The binder covered a patch of a YcfA family protein where helices met strands and loops, and where acidic, basic and aliphatic side chains lay close together. All structures and binding outcomes described here were computed predictions, not measurements.

Target sequence: MTKIPRSVKPAELVRALKKEGFVVDRQTGSHARLKHPDGRATSIALHPKPVFHGTLRKILKEVDVSVEILQKLLK

Starting binder, a 119-residue nanobody: EVQLVESGGGLVQPGGSLRLSCAASGFTISKYSMSWVRQAPGKGLEWIGRIYVFGLADYNPSLKSLVTISRDNSKNTLYLQMNSLRAEDTATYYCARGAIRGGIRADIWGQGTTVTVSS

Predicted structure:
């Protein structure tokens, strides 16, 4: 199993998910709500620090994206 | 009307290759994650793999060396290439719209196409 990255910032994660067809549905200043046409959705806290690995695991489960695929989306 | 129609199944000899097609209508295939699933006689559903919207695929680790998923967006069609087929690959093969891994979240399924691997 590929190790979860520990250096992914919220902005990078949002950009990666947009490549997979997610769109920002709503932003409340501190959070972005991302939705996909197929019904997947998540919320991402917007801050300059990397996403905590526990939070990143939760987001990846909600968007049904493996760590391996996320690493490819980040490139 | 949203529809998926598989084709290309049939009888094939062990060691042979086969490409299955899944024609989509009523929606644009490139806007959705798309999956292939199979069901051998008397067994449950087995996930084969998925192609993501951005164009990469992931696969069931046990099948990864034997299968390739692709799509042709101009024909609105999903493909499953299967190689080195064995008797245990005999199954009904379904395409599905949705993000299927670790559970079934597909909202549209095809009727299936049957592949029989026999001497």
């Amino acid at each position: 199993m590929t190790k979860i990255p520990r250096s992914v910032k919220p902005a990078e994660l949002v950009r990666a998910l947009k490549k997979e067809g997610f769109v920002v549905d709503r932003q409340t200043g501190s959070h972005a709500r991302l939705k996909h046409p197929d019904g997947r959705a998540t919320s991402i806290a917007l801050h300059p620090k990397p996403v905590f690995h526990g939070t990143l695991r939760k987001i990846l489960k909600e968007v049904d994206v493996s760590v391996e695929i996320l690493q490819k989306l980040l490139k | 009307e949203v529809q998926l129609v598989e084709s290309g199944g049939g009888l094939v000899q062990p060691g042979g290759s086969l490409r299955l097609s899944c024609a989509a209508s009523g929606f644009t295939i490139s806007k959705y994650s798309m999956s292939w699933v199979r069901q051998a006689p008397g067994k449950g559903l087995e996930w084969i793999g998925r192609i993501y919207v951005f164009g990469l695929a992931d696969y069931n680790p046990s099948l990864k060396s034997l299968v390739t998923i692709s799509r042709d967006n101009s024909k609105n069609t999903l493909y499953l290439q299967m190689n080195s087929l064995r008797a245990e690959d005999t199954a009904t093969y379904y395409c599905a719209r949705g993000a299927i891994r670790g559970g079934i979240r597909a909202d549209i399924w095809g009727q299936g196409t049957t592949v029989t691997v026999s001497s």

Numbering ran sequentially along each chain, without an antibody scheme, and residues belong to the binder unless assigned to the target. Each trial was built on and compared with the best design so far, termed the reference.

The first trial made Arg50Ser/Tyr52Leu in CDR2. The starting design could not be placed reliably on the target, so the old contacts were unknown. Binding was evaluated for the pair, which was predicted to hurt it. The variant's placement was also uncertain, leaving no structural explanation.

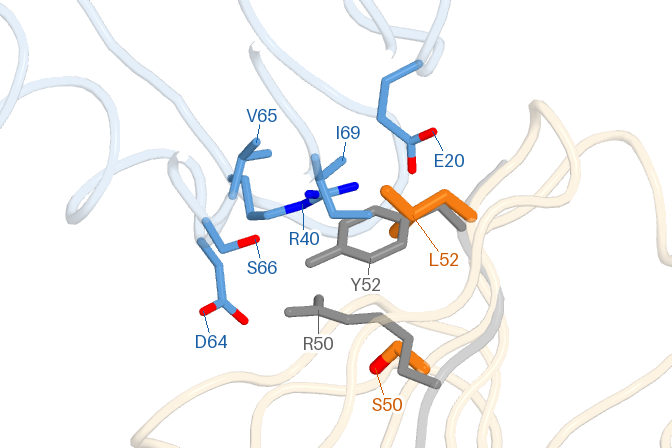
Arg50Ser/Tyr52Leu, with old side chains in gray, new ones in orange and target residues, including Glu20, Asp64 and Ile69, in blue. In every panel, a dashed line is a polar contact in that particular model; the description keeps to bonds found in a majority of the models.

Asp58Glu lengthened an acidic CDR2 side chain whose contacts were likewise unknown. For this variant, predicted binding improved, and it became the reference. The binder now adopted a credible pose, with Glu58 hydrogen bonding to target Ser66 and resting against target Ile69, despite the nearby negative charge of target Glu68. The extra methylene probably supplied the necessary reach.

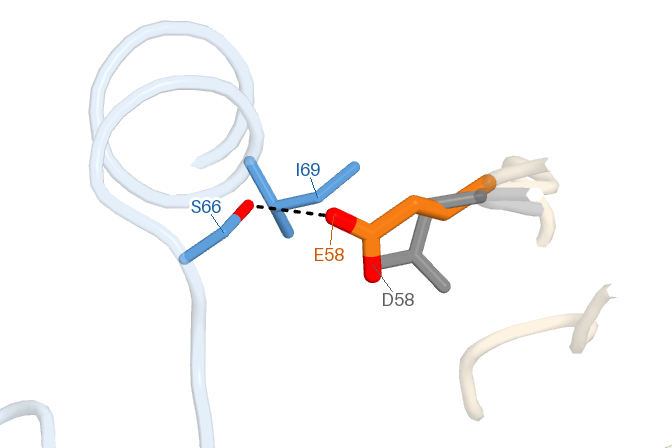
Asp58Glu with target Ser66 and Ile69.

Glu58Tyr put an aromatic ring in place of the acid touching target Ser66 and Ile69. Modelled binding with this swap worsened, and the pose became uncertain. Together with the aspartate result, this suggested that the site suited a long, flexible hydrogen-bond acceptor.

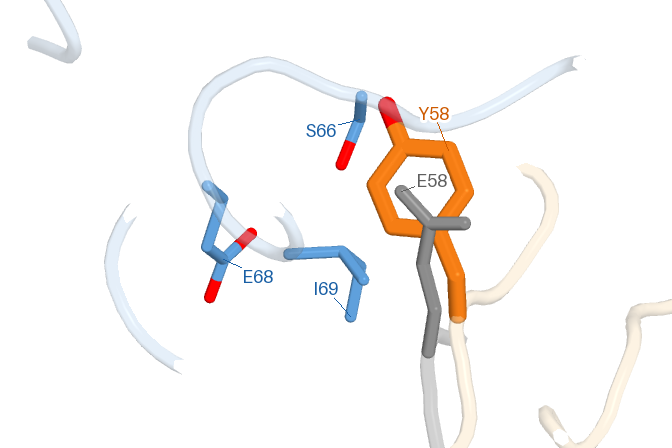
Glu58Tyr with target Ser66, Glu68 and Ile69.

Tyr52Asn replaced a ring that lay against target Glu20, Val65 and Ile69. The prediction: a far worse binder. No dependable pose remained, perhaps because a small polar amide could not cover the aliphatic surface beneath the ring.

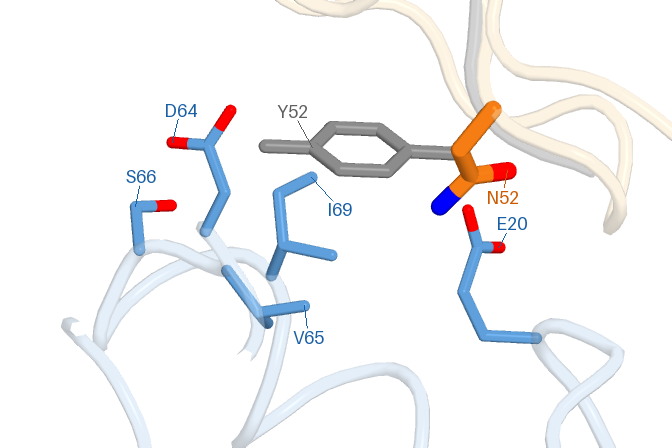
Tyr52Asn laid onto the reference pose, with target Glu20, Val65 and Ile69.

Arg50Lys/Tyr52Arg changed the same ring along with Arg50, which formed a salt bridge to target Asp64 and hydrogen bonded to its backbone. With these swaps made, the binder was expected to bind far worse. It could no longer be positioned with confidence. Either the shorter cation at position 50 or the charge replacing the ring could have been responsible.

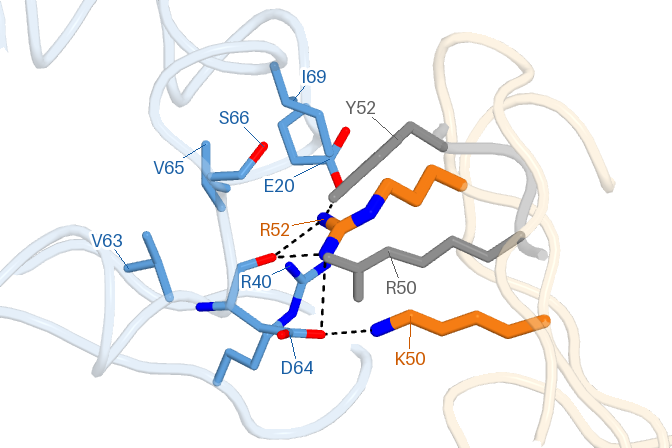
Arg50Lys/Tyr52Arg with target Glu20, Asp64, Val65 and Ile69.

Phe54Ala trimmed a CDR2 residue that contacted target Ile69 and Leu73 and made a backbone hydrogen bond to target Glu20. On evaluation, the swap helped computed binding, and it was carried forward. The backbone bond survived, Leu56 gained contact with target Leu73, and Arg50 now lay near the like-charged target Arg40. Removing the ring may have let the loop settle more comfortably against the helices.

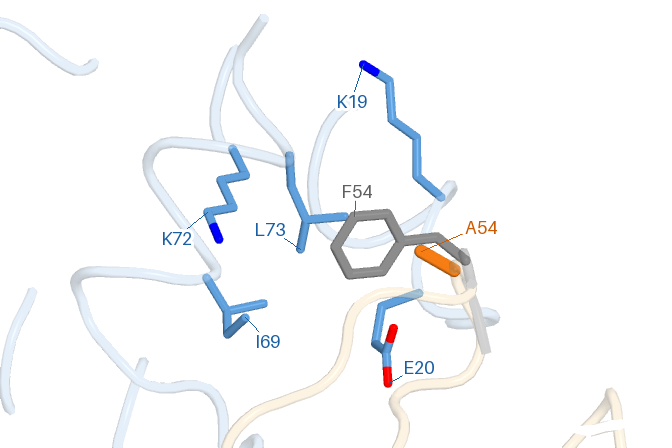
Phe54Ala with target Glu20, Ile69 and Leu73.

Ala54Thr added a branched side chain where alanine made only the backbone bond to target Glu20. For this variant, binding was predicted to deteriorate. Thr54 kept the bond and also touched target Lys19 and Leu73. As with phenylalanine, more contact brought no benefit, implying that the position favored a small residue.

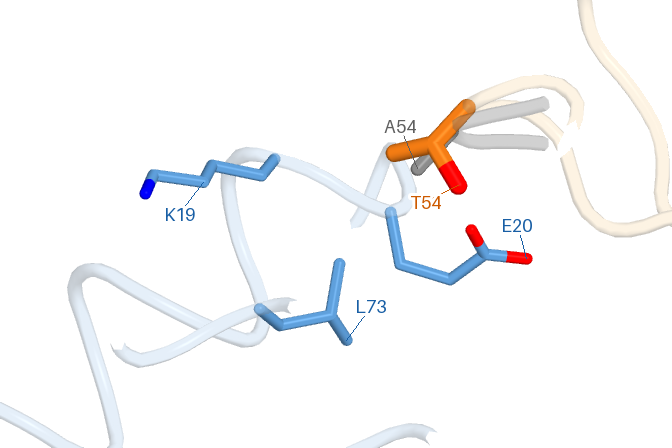
Ala54Thr with target Lys19, Glu20 and Leu73.

Ala99Pro/Arg101Ile altered CDR3, where Ala99 grazed target Arg40 and Asp64 and Arg101 had no consistent partner. Modelled binding with the pair improved, and both were retained. Pro99 nestled against target Arg40 and Asp64, Ile101 met target Asp64 and Val65, and the backbones of Ile100 and Ile101 hydrogen bonded to that aspartate. Elsewhere, Tyr32 reached target His36, Tyr52 bonded to the backbone of target Ser66, and Arg50 no longer sat near target Arg40. Proline may have stiffened the loop while isoleucine added nonpolar contact, but neither was tested alone.

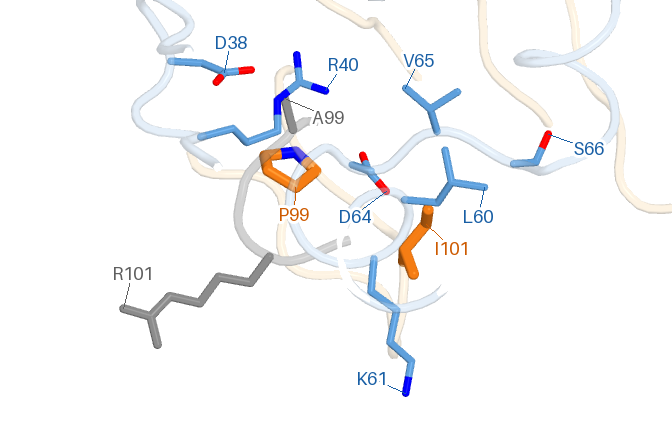
Ala99Pro/Arg101Ile, with the earlier binder laid onto the new pose beside target Arg40, Asp64 and Val65.

Ser33Leu/Ala57Thr/Ile104Phe changed CDR1, CDR2 and CDR3, respectively. Ser33 had brushed target Glu20, Ala57 had brushed target Ile69, and Ile104 had made no stable contact. The computed result: a better binder, and the new reference. Phe104 leaned on target Asp64, while Leu33 only skimmed target Arg40 and Asp64 and Thr57 stayed marginal. Tyr52 lost its bond to target Ser66. Added bulk around the target aspartate may have helped, although no single swap could be credited.

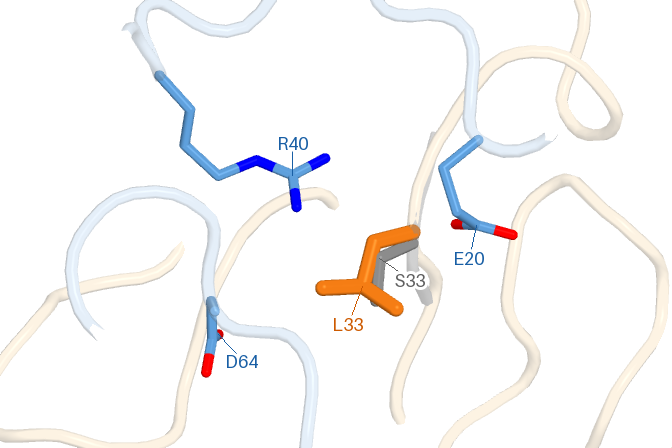
Ser33Leu with target Glu20, Arg40 and Asp64.

Gly102His added a side chain at a CDR3 position with no persistent contact. With this swap, the binder was expected to bind about equally well, so glycine stayed. His102 lay against target Lys61 and hydrogen bonded to target Asp64; these contacts did not explain the lack of gain.

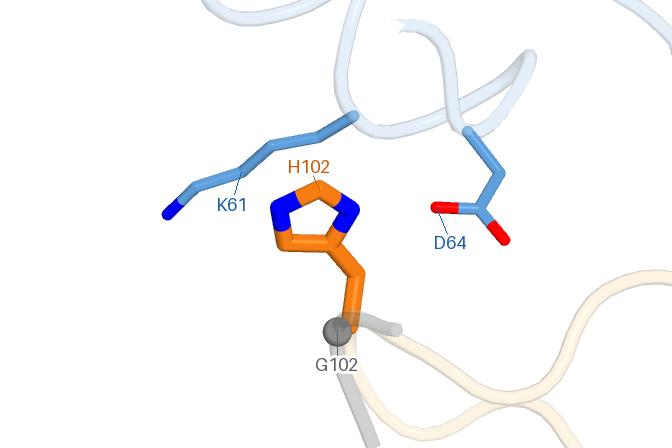
Gly102His with target Lys61 and Asp64.

Asp107Ala removed a CDR3 carboxylate that lightly touched target Asp38. Binding was evaluated for the swap, which was predicted to help, and it joined the reference. Ala107 made no lasting contact, so relief of repulsion between the two acids was a plausible cause.

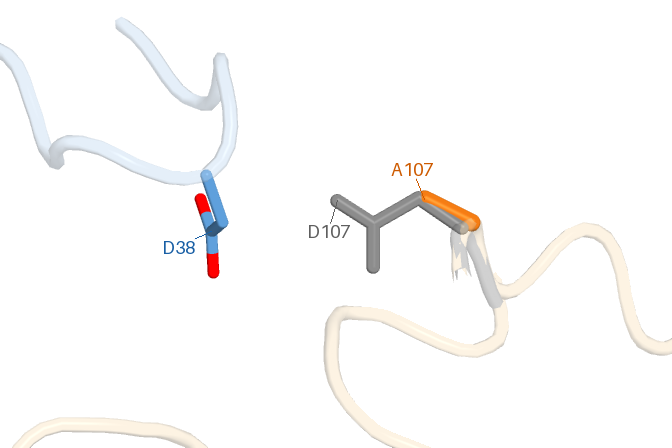
Asp107Ala with target Asp38.

Thr28Pro altered a CDR1 residue that did not regularly meet the target. For this variant, modelled binding persisted essentially unchanged, and threonine was kept. Proline found no partner either, consistent with a position outside the interface.

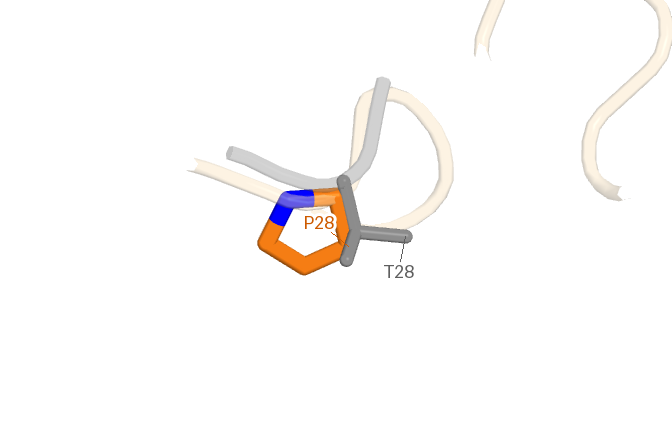
Thr28Pro, with no target residue near enough to draw.

Tyr52Phe/Pro99Val changed the ring covering target Glu20, Val65 and Ile69 and the proline now touching target Asp38, Arg40 and Asp64. Predicted binding with the pair worsened sharply. Phe52 lacked the contact with target Val65, and Val99 reached only target Asp64. Looser packing was the likely cause, though this trial alone could not apportion it.

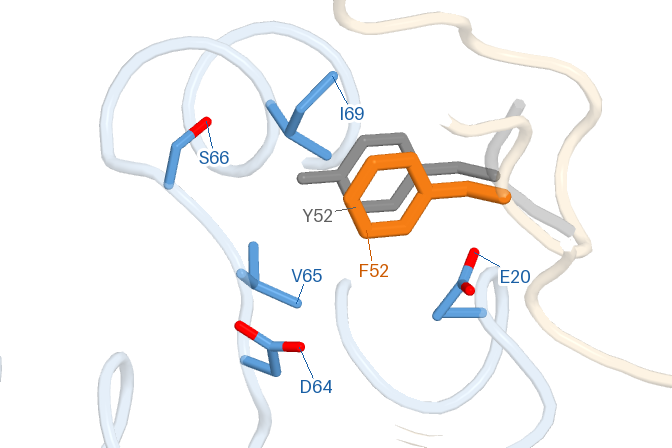
Tyr52Phe from the paired swap, with target Glu20, Val65 and Ile69.

Arg50Asn/Ala54Glu replaced the salt-bridge partner of target Asp64 and the alanine whose backbone bonded to target Glu20. The prediction: a much worse binder. Both interactions disappeared, as Asn50 scarcely reached the aspartate and Glu54 lay against target Lys19 and Leu73. Pro99 also lost target Asp38, and new contacts from Leu33, Tyr52 and Ile101 to target Asp64 did not compensate. Lost charge pairing and excess bulk at position 54 may both have contributed.

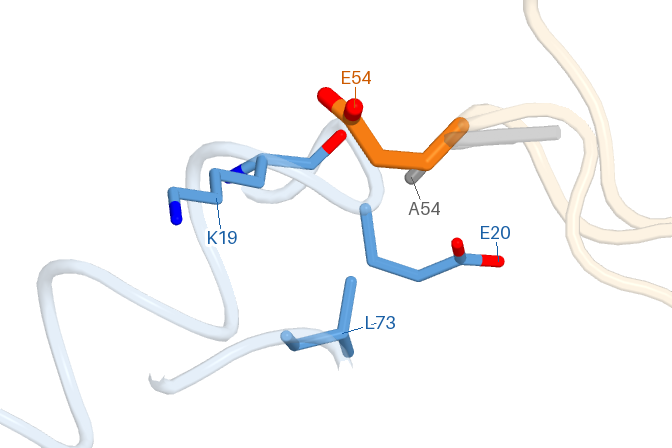
Ala54Glu with target Lys19, Glu20 and Leu73.

Tyr52Phe was then made alone, removing the hydroxyl from the ring on target Glu20, Val65 and Ile69. With this swap, the binder was expected to bind about as well as the reference, which kept tyrosine. Phe52 preserved those contacts, suggesting that the ring mattered more than its hydroxyl. The earlier loss with Tyr52Phe/Pro99Val therefore probably arose from Pro99Val, by itself or in combination.

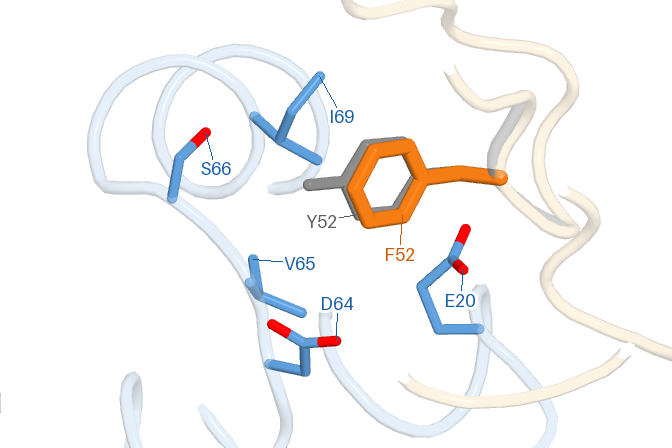
Tyr52Phe alone, with target Glu20, Val65 and Ile69.

Lys31Arg/Leu33Asp/Arg50Leu spanned CDR1 and CDR2. The Lys31 backbone had bonded to target His36, Leu33 had skirted target Arg40 and Asp64, and Arg50 had paired with that aspartate. On evaluation, the combination severely hurt computed binding. No trustworthy pose emerged. Removing a cation while adding an acid near target Asp64 was probably unfavorable, but the swaps were not separated.

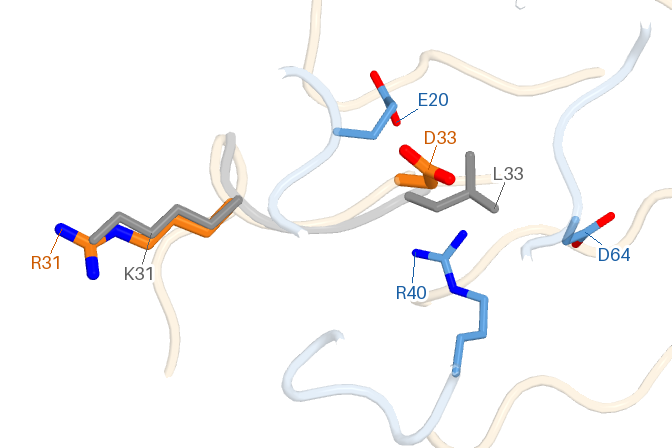
Lys31Arg and Leu33Asp laid onto the reference pose, with target Glu20, Arg40 and Asp64.

Tyr52His/Val53Tyr changed adjacent CDR2 residues that both touched target Glu20, with Tyr52 also covering target Val65 and Ile69. For this variant, predicted binding deteriorated greatly. His52 hydrogen bonded to target Glu20 but lost target Val65, Tyr53 extended to target Gly21 and His36, and Arg50 gained a bond to the backbone of target Asp64. Meanwhile, Lys31 and Tyr32 lost target His36, and Tyr32 also lost target Pro37. The bulky Tyr53 may have displaced CDR1, and histidine may have been too small and polar at position 52.

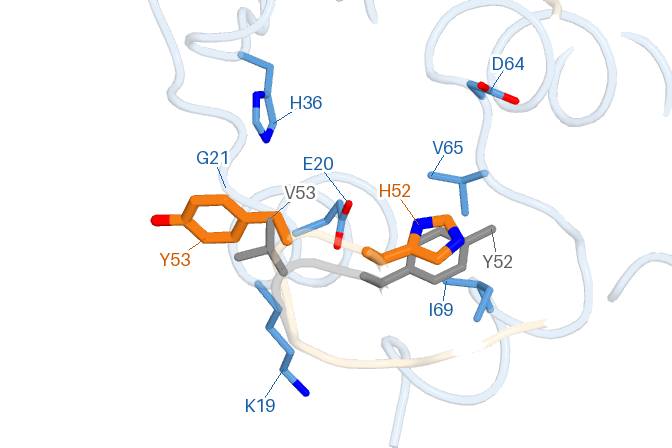
Tyr52His/Val53Tyr with target Glu20, Gly21, His36 and Ile69.

Tyr52Asp substituted a short acid for the ring on target Glu20, Val65 and Ile69. Modelled binding with this swap worsened markedly, and the binder had no well-defined placement. Like asparagine, aspartate probably left the nonpolar surface uncovered, and it may also have repelled target Glu20.

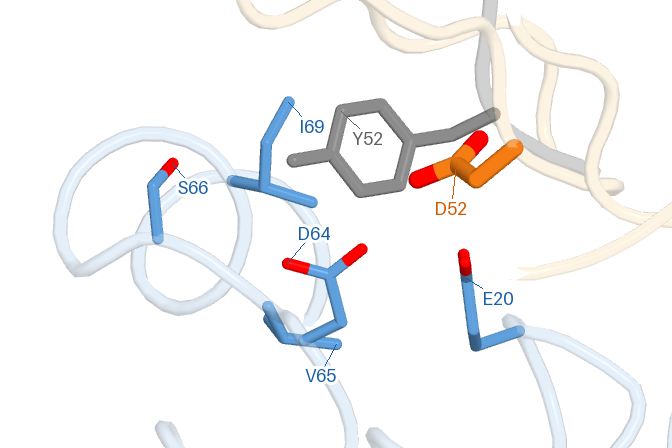
Tyr52Asp with target Glu20, Asp64, Val65 and Ile69.

Tyr32Lys replaced the CDR1 ring lying along target His36, Pro37 and Asp38. The computed result: a far worse binder. Lys32 touched target Asp38 and bonded to the backbone of target Pro37, but Lys31 lost its bond to target His36 and Pro99 lost target Asp38. A flexible cation apparently could not replace a flat ring that also supported neighboring contacts.

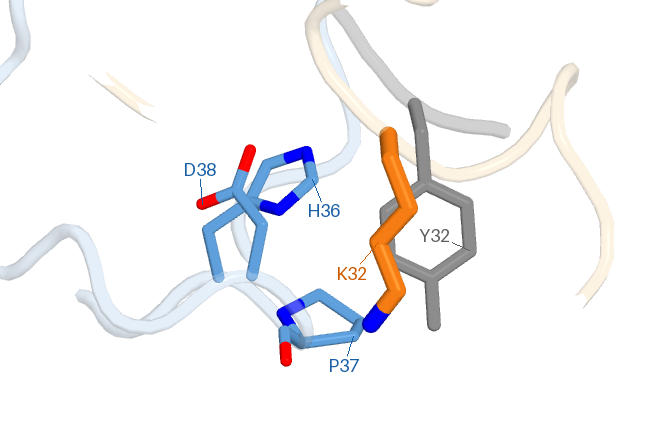
Tyr32Lys with target His36, Pro37 and Asp38.

The best design overall carried Ser33Leu/Phe54Ala/Ala57Thr/Asp58Glu/Ala99Pro/Arg101Ile/Ile104Phe/Asp107Ala. It had a confidently modelled interface and was predicted to bind far better than the starting nanobody.

Final sequence: EVQLVESGGGLVQPGGSLRLSCAASGFTISKYLMSWVRQAPGKGLEWIGRIYVAGLTEYNPSLKSLVTISRDNSKNTLYLQMNSLRAEDTATYYCARGPIIGGFRAAIWGQGTTVTVSS

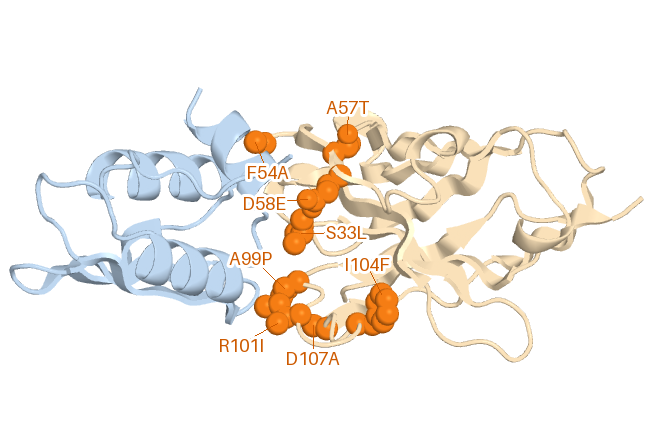
The final complex, with the target in pale blue, the binder in pale orange and side chains differing from the start as orange spheres.

Taken together, the predictions favored a binder that engaged two target acids and covered the nonpolar surface between them. Target Asp64 was met by the Arg50 salt bridge, the Ile100 backbone and packing from Pro99 and Ile101, while target Glu20 took backbone hydrogen bonds from Val53 and Ala54. Position 52 called for tyrosine or phenylalanine over target Val65 and Ile69, and position 54 for a small side chain, with Leu56 covering target Ile69, Lys72 and Leu73. Glutamate was preferred at position 58 to reach target Ser66, tyrosine at position 32 along target His36 to Asp38, and probably proline at position 99.

The predictions disfavored small polar or charged residues at position 52, bulk at position 54, lysine at position 32 and an acid at position 107. Every variant lacking Arg50 also fared worse, although each carried other swaps. Additional contacts did not by themselves improve predicted binding, particularly when established ones were lost in exchange.